Nanobody variants against a Bartonella phage related protein

The nanobody covered a surface made of a helix, a neighbouring short strand and a loop leading into another helix, where leucines and isoleucines lay among aspartates and lysines. The target was a phage related protein from Bartonella, and the sequence used may be a single domain of it. All structures here were predicted, and every binding outcome was computed from their interfaces rather than measured.

Target sequence: MPSKIPWTRLDASEWMNEVSYLSPTEKCIYVMLWFQMLYTGEPLVSDLKALALYVGYPVKTFIKALDLLLLKNKMIILEDGRLWNLDVESELNESKEKSEAASKAANSRWHKKVKMTLII

Starting nanobody: QVQLVESGGGLVQAGGSLRLSCGASGTGILVLTWGWYRQASGKQRELVASIDTEGDTIYADSVKGRFTISRDNAKNTVYLQMNSLKPEDTAVYYCKANVIRNNRLGPYWGQGTQVTVSS

Predicted starting complex, target first:
């Protein structure tokens, strides 16, 4: 079961840089998807109607925003068709590393999975 | 199912031109963003150009002013016009599309077409 993160800290400068060029609708959709991925610790199933309902927009509006988020690399599509975000992955991996370092440590598995997803 | 097929690759002299095409087939598909990627021998695959559903484009710096991406939605086809080709443009070129089918979004890739630019 992936870890569940009920809260996180945000670097305002990084967030402003990453979302400043998005429309208000795109910002809202991006933030909601980002939080869902962070909360579950898992990539999103690409059920477009369910995701549109979750973020609170009509399906056509959601699809247009998502397509732009993919183009701008704010979201990626994994090999299995699920939606993901690399900043969320980094947040989850940092949280896991801190927890495992406290109890001992065997996190060699994670270090290459992130880079494989990015390249292909 | 959804299938992307590239065509138009080949051998060309430096300074020459080629036009690549990629068609998407499948029942009940909606194609969103198209992208052209290339992979030279021994290198990582890189984005060359993309075009979204509104016609907005992004180009790699190395091809700006020389390559033009366009799309024909009636034919579910994307094109890459490559002018002023250089030996550095030699690569396998792949089309990619974000496609909706049955309330699912998935990436699809073509099998690639070789472009070789001789000096």
């Amino acid at each position: 079961m992936p870890s569940k993160i009920p809260w996180t800290r945000l670097d305002a400068s990084e967030w402003m840089n990453e979302v400043s060029y998005l429309s208000p609708t795109e910002k809202c959709i991006y933030v909601m998807l980002w939080f869902q991925m962070l909360y579950t610790g898992e990539p999103l199933v690409s059920d477009l109607k369910a995701l549109a309902l979750y973020v609170g927009y009509p399906v056509k509006t959601f699809i247009k925003a998502l397509d732009l988020l993919l183009l701008k690399n704010k979201m990626i599509i994994l090999e299995d068709g699920r939606l993901w975000n690399l900043d969320v992955e980094s947040e989850l991996n940092e949280s896991k590393e801190k927890s495992e370092a406290a109890s001992k440590a065997a996190n060699s598995r994670w270090h290459k999975k992130v880079k494989m997803t990015l390249i292909i | 199912q959804v299938q992307l097929v590239e065509s138009g690759g080949g051998l060309v002299q430096a300074g020459g031109s080629l036009r690549l095409s990629c068609g998407a087939s499948g029942t009940g598909i909606l194609v969103l963003t198209w992208g052209w990627y290339r992979q030279a021998s021994g290198k990582q695959r890189e984005l060359v150009a993309s075009i979204d559903t509104e016609g907005d484009t992004i180009y790699a710096d190395s091809v700006k002013g020389r390559f033009t991406i366009s799309r024909d939605n009636a034919k579910n086809t994307v094109y890459l016009q490559m002018n002023s080709l250089k030996p550095e443009d030699t690569a396998v070129y792949y089309c990619k599309a974000n496609v909706i089918r049955n309330n699912r979004l998935g990436p699809y890739w073509g099998q690639g077409t070789q472009v070789t630019v001789s000096s």

Residues are numbered sequentially along each chain, without an antibody numbering scheme. In the starting model, the binder's CDR1 and CDR2 lay along the target helix bearing I63, K64, D67 and L71, while CDR3 reached the target's D47, L48, K49, L66 and I77. Each variant was made from, and compared with, the best design up to that point, called the baseline. All mutations were in the binder.

With L30->R in CDR1, predicted binding was stronger. The leucine had made no lasting contact with the target, and the arginine only grazed the target's I63. Arginine generally suits a water-exposed position better than leucine does, but the contacts did not explain the gain. This variant became the baseline.

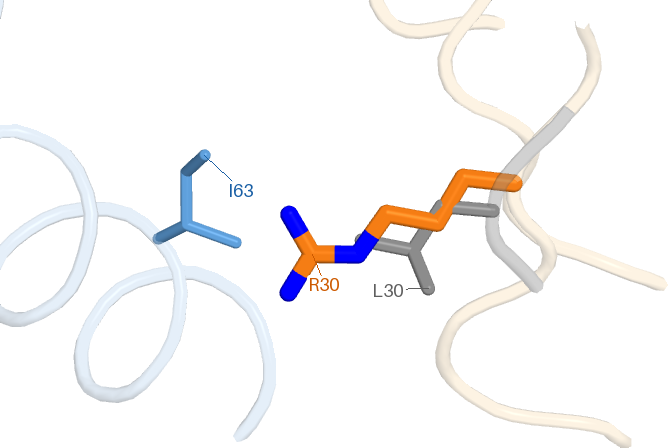
L30->R beside the target's I63, with the old side chain in gray, the new one in orange and target residues in blue. The close-ups each come from a single predicted structure, whose polar contacts are dashed; a bond that most other predictions lack is treated as absent in the text.

L105->R in CDR3 made computed binding go down sharply. The leucine had rested against the target's L66 and I77 while its backbone hydrogen bonded to the target's S46. With arginine, the binder could not be placed reliably on the target. Burying a charge among hydrophobic side chains is costly, which was the likely cause, and L105 was kept.

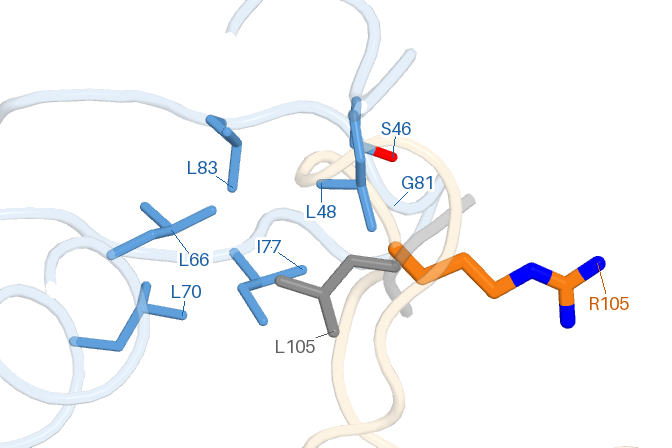
L105->R laid onto the baseline pose, among the target's S46, L48, L66, L70 and I77.

The CDR3 variant N98->Y was predicted to bind more tightly. The asparagine had lain against the target's I77, and the tyrosine covered both I77 and L70. The binder's T33 also gained a hydrogen bond to the backbone of the target's D67 and a contact with L71. The ring probably filled the space beside these hydrophobic residues better than a small amide had, and may have helped seat CDR1. Y98 joined R30 in the baseline.

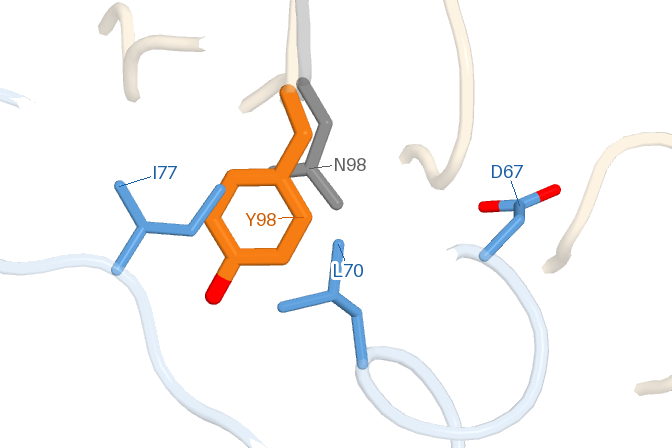
N98->Y with the target's D67, L70 and I77.

Predicted affinity was lower for R104->N, also in CDR3. The arginine had lain along the target's D47 and formed a salt bridge with it, whereas the asparagine merely brushed S46, D47 and L48. The binder's L105 picked up a contact with the target's L48, but this apparently did not make up for a side chain that was too short to cover D47 and had no charge to pair with it. The baseline was unchanged.

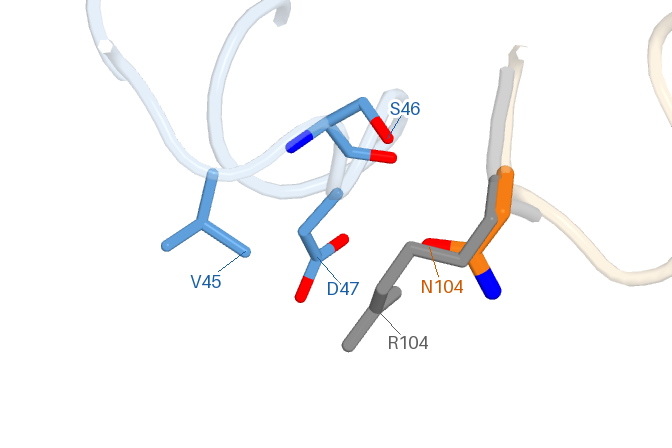
R104->N next to the target's V45, S46 and D47.

For I51->L in CDR2, predicted binding was much weaker. The isoleucine had only skimmed the target's L71, and the leucine had no consistent contact. More was lost at the binder's T33, which gave up its backbone-mediated hydrogen bonds with the target's D67 and its contact with L71. Isoleucine branches closer to the backbone than leucine, so it may have supported the local fold that held T33 in position. I51 stayed.

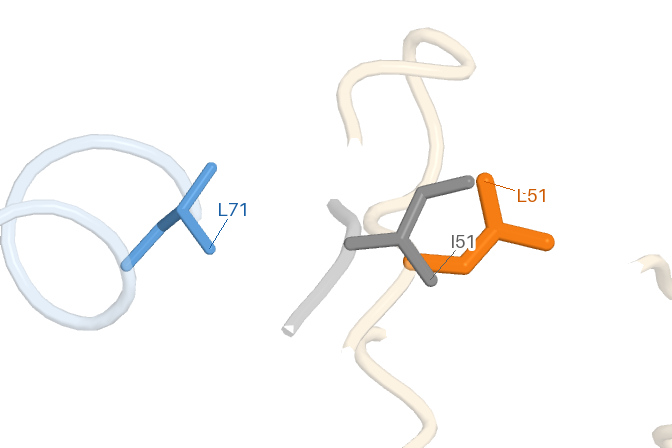
I51->L near the target's L71.

The CDR1 pair L32->H/T33->W was predicted to bind far more weakly. In the baseline, L32 had sat against the target's I63 and D67, and T33 had hydrogen bonded to both the side chain and the backbone of D67 while touching L71. The variant gave no dependable model of the complex. A polar ring and a bulky indole were plausibly a poor fit so close to the helix, though this variant could not separate their effects. Neither was kept.

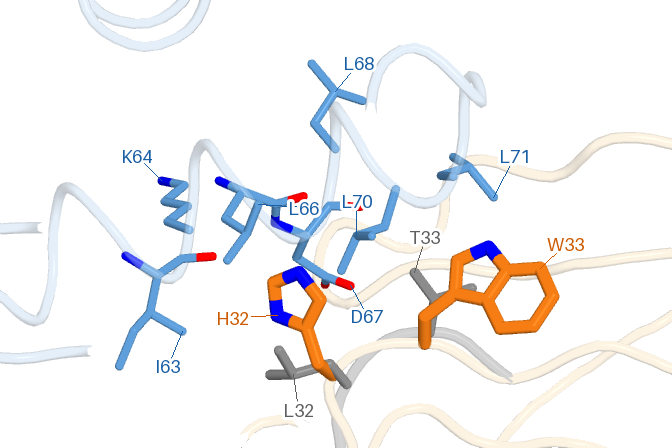
L32->H/T33->W laid onto the baseline pose, against the target's I63, K64, D67, L70 and L71.

L32->H alone also lowered predicted affinity by a large margin. The leucine's contacts with the target's I63 and D67 again gave way to an uncertain placement of the whole binder. Histidine was therefore enough to cause a large loss, which left the effect of tryptophan at position 33 unknown. A flat, polar ring probably could not fit against the helix as the branched aliphatic side chain had, and the leucine remained.

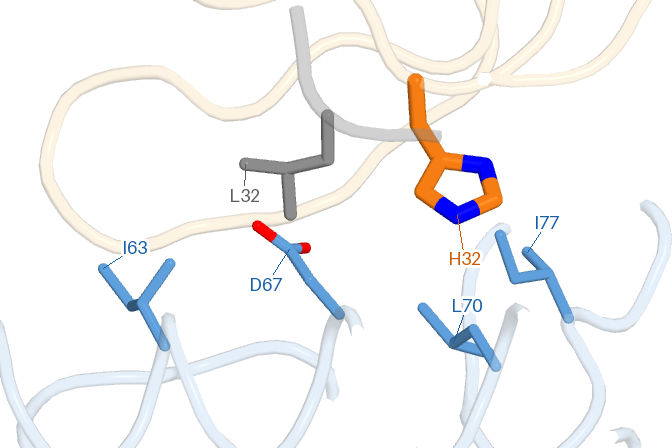
L32->H with the target's I63, D67, L70 and I77.

Computed binding went down steeply with T33->Q/E54->S, which spanned CDR1 and CDR2. Of the threonine's contacts with the target's D67 and L71, the glutamine retained only a hydrogen bond to the D67 backbone. The glutamate had lain against the target's K64, while the serine found no regular partner. The binder's L32 also lost contact with D67, its N103 lost a hydrogen bond to the target's L48 backbone, and its R104 no longer lay along D47. This suggested a loosening across the interface, which could not be assigned to either mutation alone. Both were dropped.

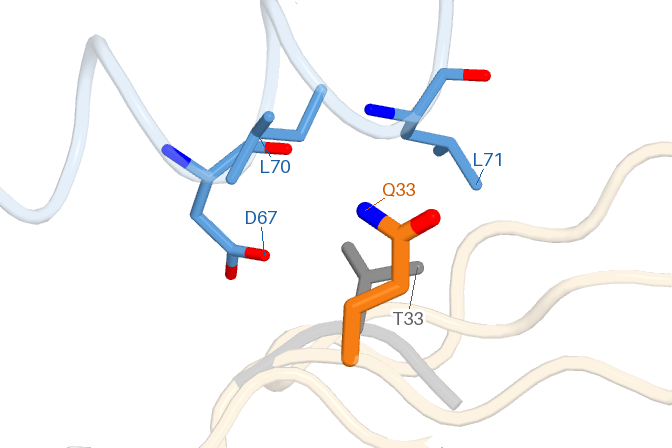
T33->Q facing the target's D67, L70 and L71.

Y98->F/R104->Y in CDR3 gave much weaker predicted binding. The phenylalanine covered the target's L70 and I77 just as the tyrosine had. At position 104, the salt bridge to the target's D47 was exchanged for ring contacts with V45, S46 and D47. Elsewhere, the binder's T33 lost its hydrogen bond to the target's D67 backbone, and its I58 lost contact with K72. The missing hydroxyl, the missing charge or both could have been responsible. The baseline stood.

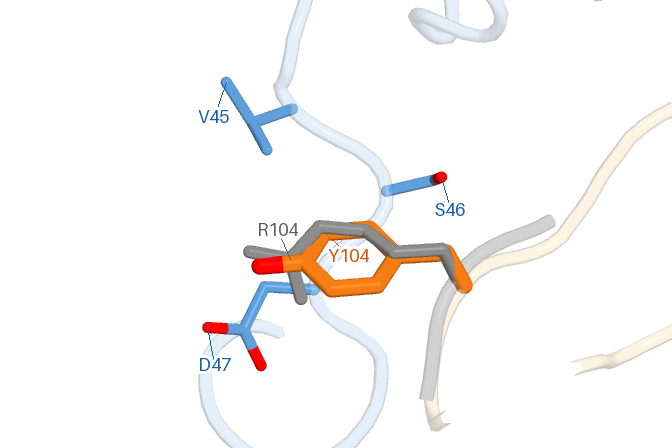
R104->Y from the Y98->F/R104->Y variant, with the target's V45, S46 and D47.

With R104->S, the binder was predicted to bind more weakly. The serine hydrogen bonded to the backbone of the target's S46, but the arginine's salt bridge and broad contact with D47 were gone. As with asparagine, a small polar side chain seemed to engage too little of this loop, and the mutation was not adopted.

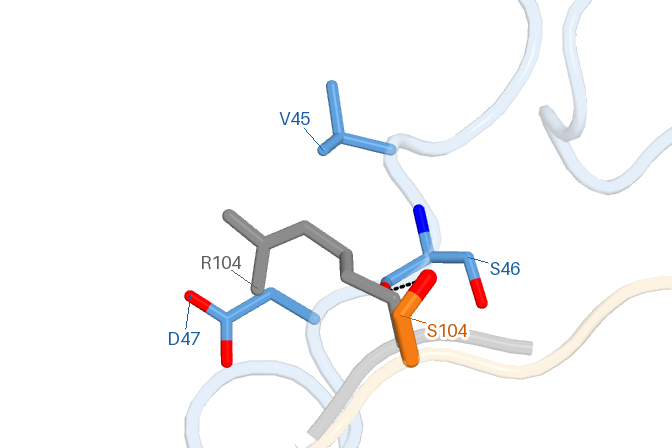
R104->S beside the target's V45, S46 and D47.

Computed binding went up with D52->A/R104->Y, in CDR2 and CDR3. The binder's D52 had touched the target's L71 but had also placed a negative charge close to the target's D67. Alanine kept the L71 contact and removed that likely repulsion. Y104 again lay across the target's V45, S46 and D47 in place of the salt bridge. Nearby in CDR2, E54 gained a salt bridge with the target's K64 and D56 came against L68, although the binder's I58 lost contact with K72 and its N103 lost a hydrogen bond to the L48 backbone.

Since Y104 had appeared in both a losing and a winning pair, relief of the charge conflict was a plausible source of the gain, but neither mutation was tested alone. Both entered the baseline, alongside R30 and Y98.

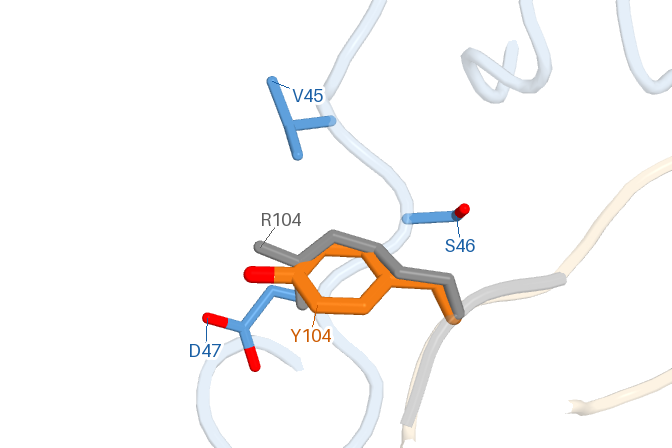
R104->Y from the D52->A/R104->Y variant, with the target's V45, S46 and D47.

Predicted binding was weaker after L105->W in CDR3. The tryptophan kept the leucine's backbone hydrogen bond to the target's S46 and its contact with I77. It also reached the target's S46, L48, L51, F62, L66 and L83 and hydrogen bonded to the G81 backbone. The binder's N103 gained contacts with D47 and the L48 backbone, but its Y104 came away from V45 and D47. The pocket seemed to admit a large hydrophobic ring only at some cost to the fit around it, so more contact did not mean higher predicted affinity. Leucine was retained.

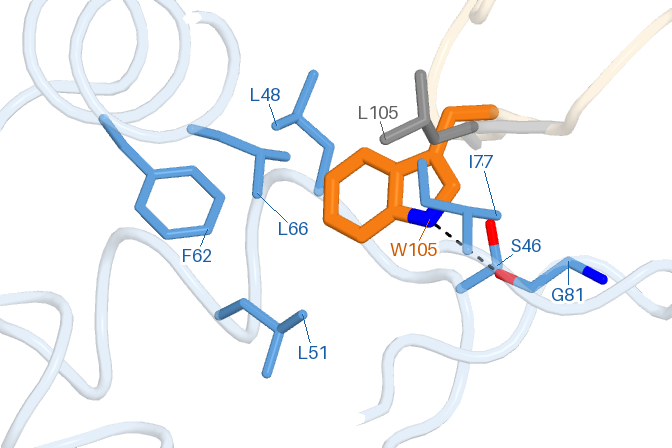
L105->W among the target's S46, L48, L51, F62, L66, I77 and G81.

The CDR1 variant L32->W had far lower predicted affinity. Where leucine had fitted against the target's I63 and D67, tryptophan left the complex without a trustworthy arrangement. Together with the histidine result, this suggested that the site needed leucine's size and shape, and that hydrophobicity alone was not enough. The baseline did not change.

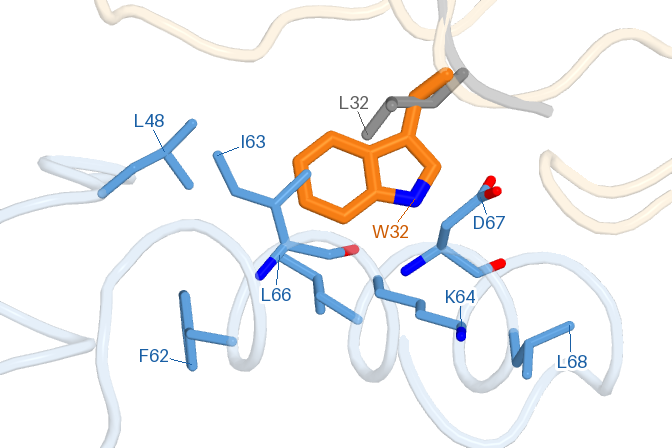
L32->W laid onto the baseline pose, near the target's L48, F62, I63, L66 and D67.

D56->N/I100->F, in CDR2 and CDR3, brought computed binding down. The asparagine touched the target's L68 as the aspartate had. The isoleucine had spanned the target's L48 and I63, but the phenylalanine met only L48. The binder's N103 also lost its hydrogen bond to the target's D47, along with its backbone pairing and side-chain contact with L48, while Y104 gained a contact with G81. The ring may have displaced the tip of CDR3, though a cost from removing the charge at position 56 could not be excluded. The pair was discarded.

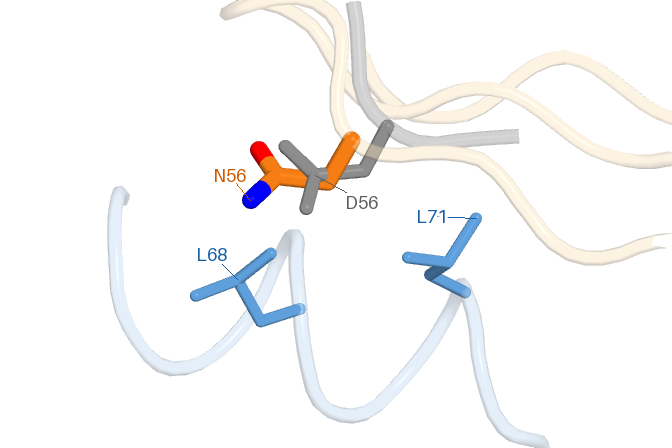
D56->N with the target's L68 and L71.

G106->S in CDR3 left predicted binding about the same. Glycine and serine both made only glancing contact with the target's I77 and G81, and the binder's I58 regained its contact with K72. There appeared to be room for a small side chain here but little for it to do, and G106 stayed.

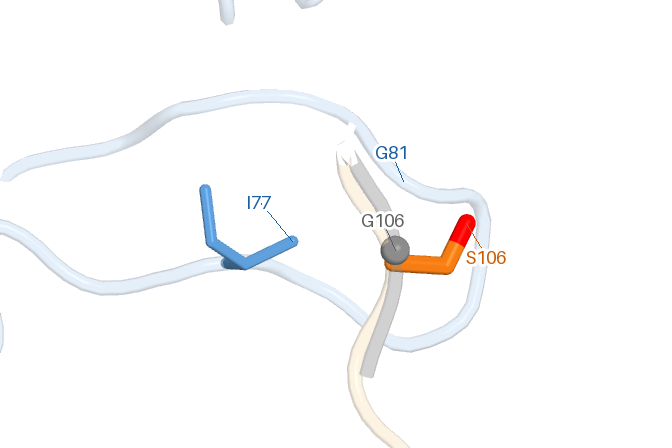
G106->S near the target's I77 and G81.

Predicted affinity was essentially unchanged by S50->P in CDR2. The proline settled against the target's L71, which the serine had only grazed. The binder's T33, I58 and L105 also gained contacts with the target's L70, K72 and L48, respectively. Proline's backbone restriction may have offset the added packing, but the contacts themselves did not account for the lack of gain. It was not carried forward.

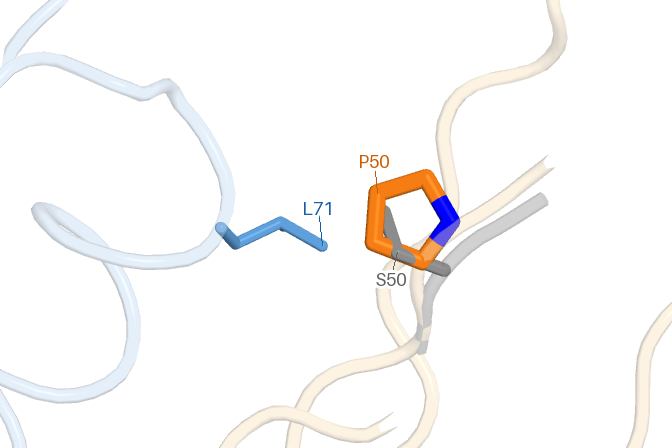
S50->P against the target's L71.

The CDR2 variant T53->N was predicted to bind about as tightly as the baseline. The threonine had hydrogen bonded to the target's D67 through both backbone and side chain, and the asparagine kept only the backbone bond. That bond was probably the more important part of this position's contribution. The baseline kept T53.

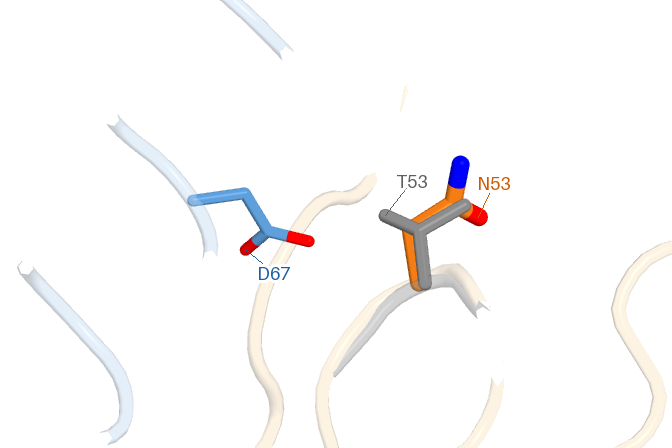
T53->N beside the target's D67.

Computed binding held roughly level with N103->G in CDR3. The asparagine had hydrogen bonded to the target's D47 and the K49 backbone and had lain against L48 and K49. Glycine preserved only the backbone-to-backbone hydrogen bond with L48. The side-chain contacts thus seemed dispensable, perhaps because water could replace them or because glycine suited the turn. N103 was left in place.

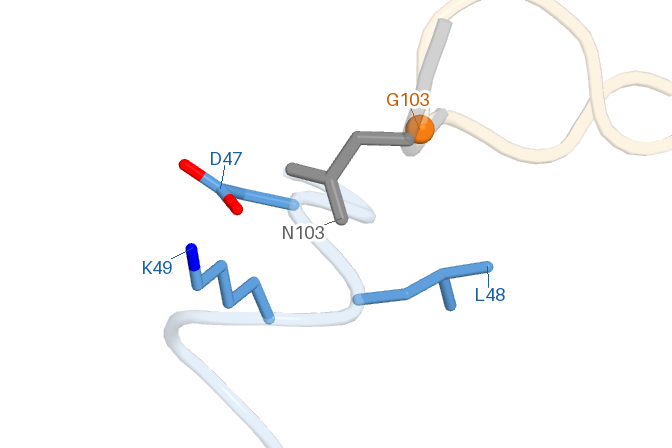
N103->G with the target's D47, L48 and K49.

The best design overall was L30->R/D52->A/N98->Y/R104->Y. It was predicted to bind much more tightly than the starting nanobody, and its interface was modelled with confidence.

Final nanobody: QVQLVESGGGLVQAGGSLRLSCGASGTGIRVLTWGWYRQASGKQRELVASIATEGDTIYADSVKGRFTISRDNAKNTVYLQMNSLKPEDTAVYYCKAYVIRNNYLGPYWGQGTQVTVSS

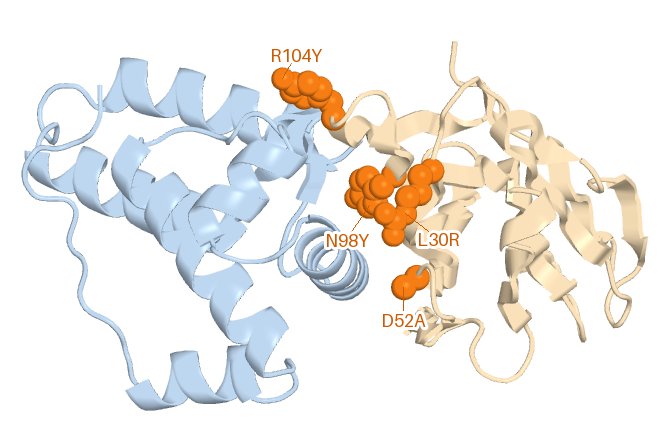
The whole final complex, with the target in pale blue, the binder in pale orange and the side chains that differ from the start as orange spheres.

Along the target's helix, the predictions favored a close fit around D67, with binder L32 against I63 and D67, and hydrogen bonds from T33 and the backbone of position 53. They favored isoleucine over leucine at binder position 51, probably as a support, and the best design had an uncharged A52 near D67 and an acidic E54 opposite the target's K64. Across the target's hydrophobic L48, I63, L70 and I77, they favored tyrosine at binder position 98 and aliphatic side chains at 100 and 105, although position 100 was only changed as part of a pair.

At the target's V45 to D47 loop, the predictions favored a large side chain at binder position 104, either arginine or, in combination with A52, tyrosine. Binder positions 103 and 105 supplied backbone hydrogen bonds to the target's L48 and S46. Arginine was preferred at position 30 for no clear reason, and positions 50, 53, 103 and 106 tolerated the substitutions tried. The predictions argued against rings at position 32, a positive charge or a bulky ring at 105, small polar residues at 104 and, less certainly, a negative charge beside the target's D67.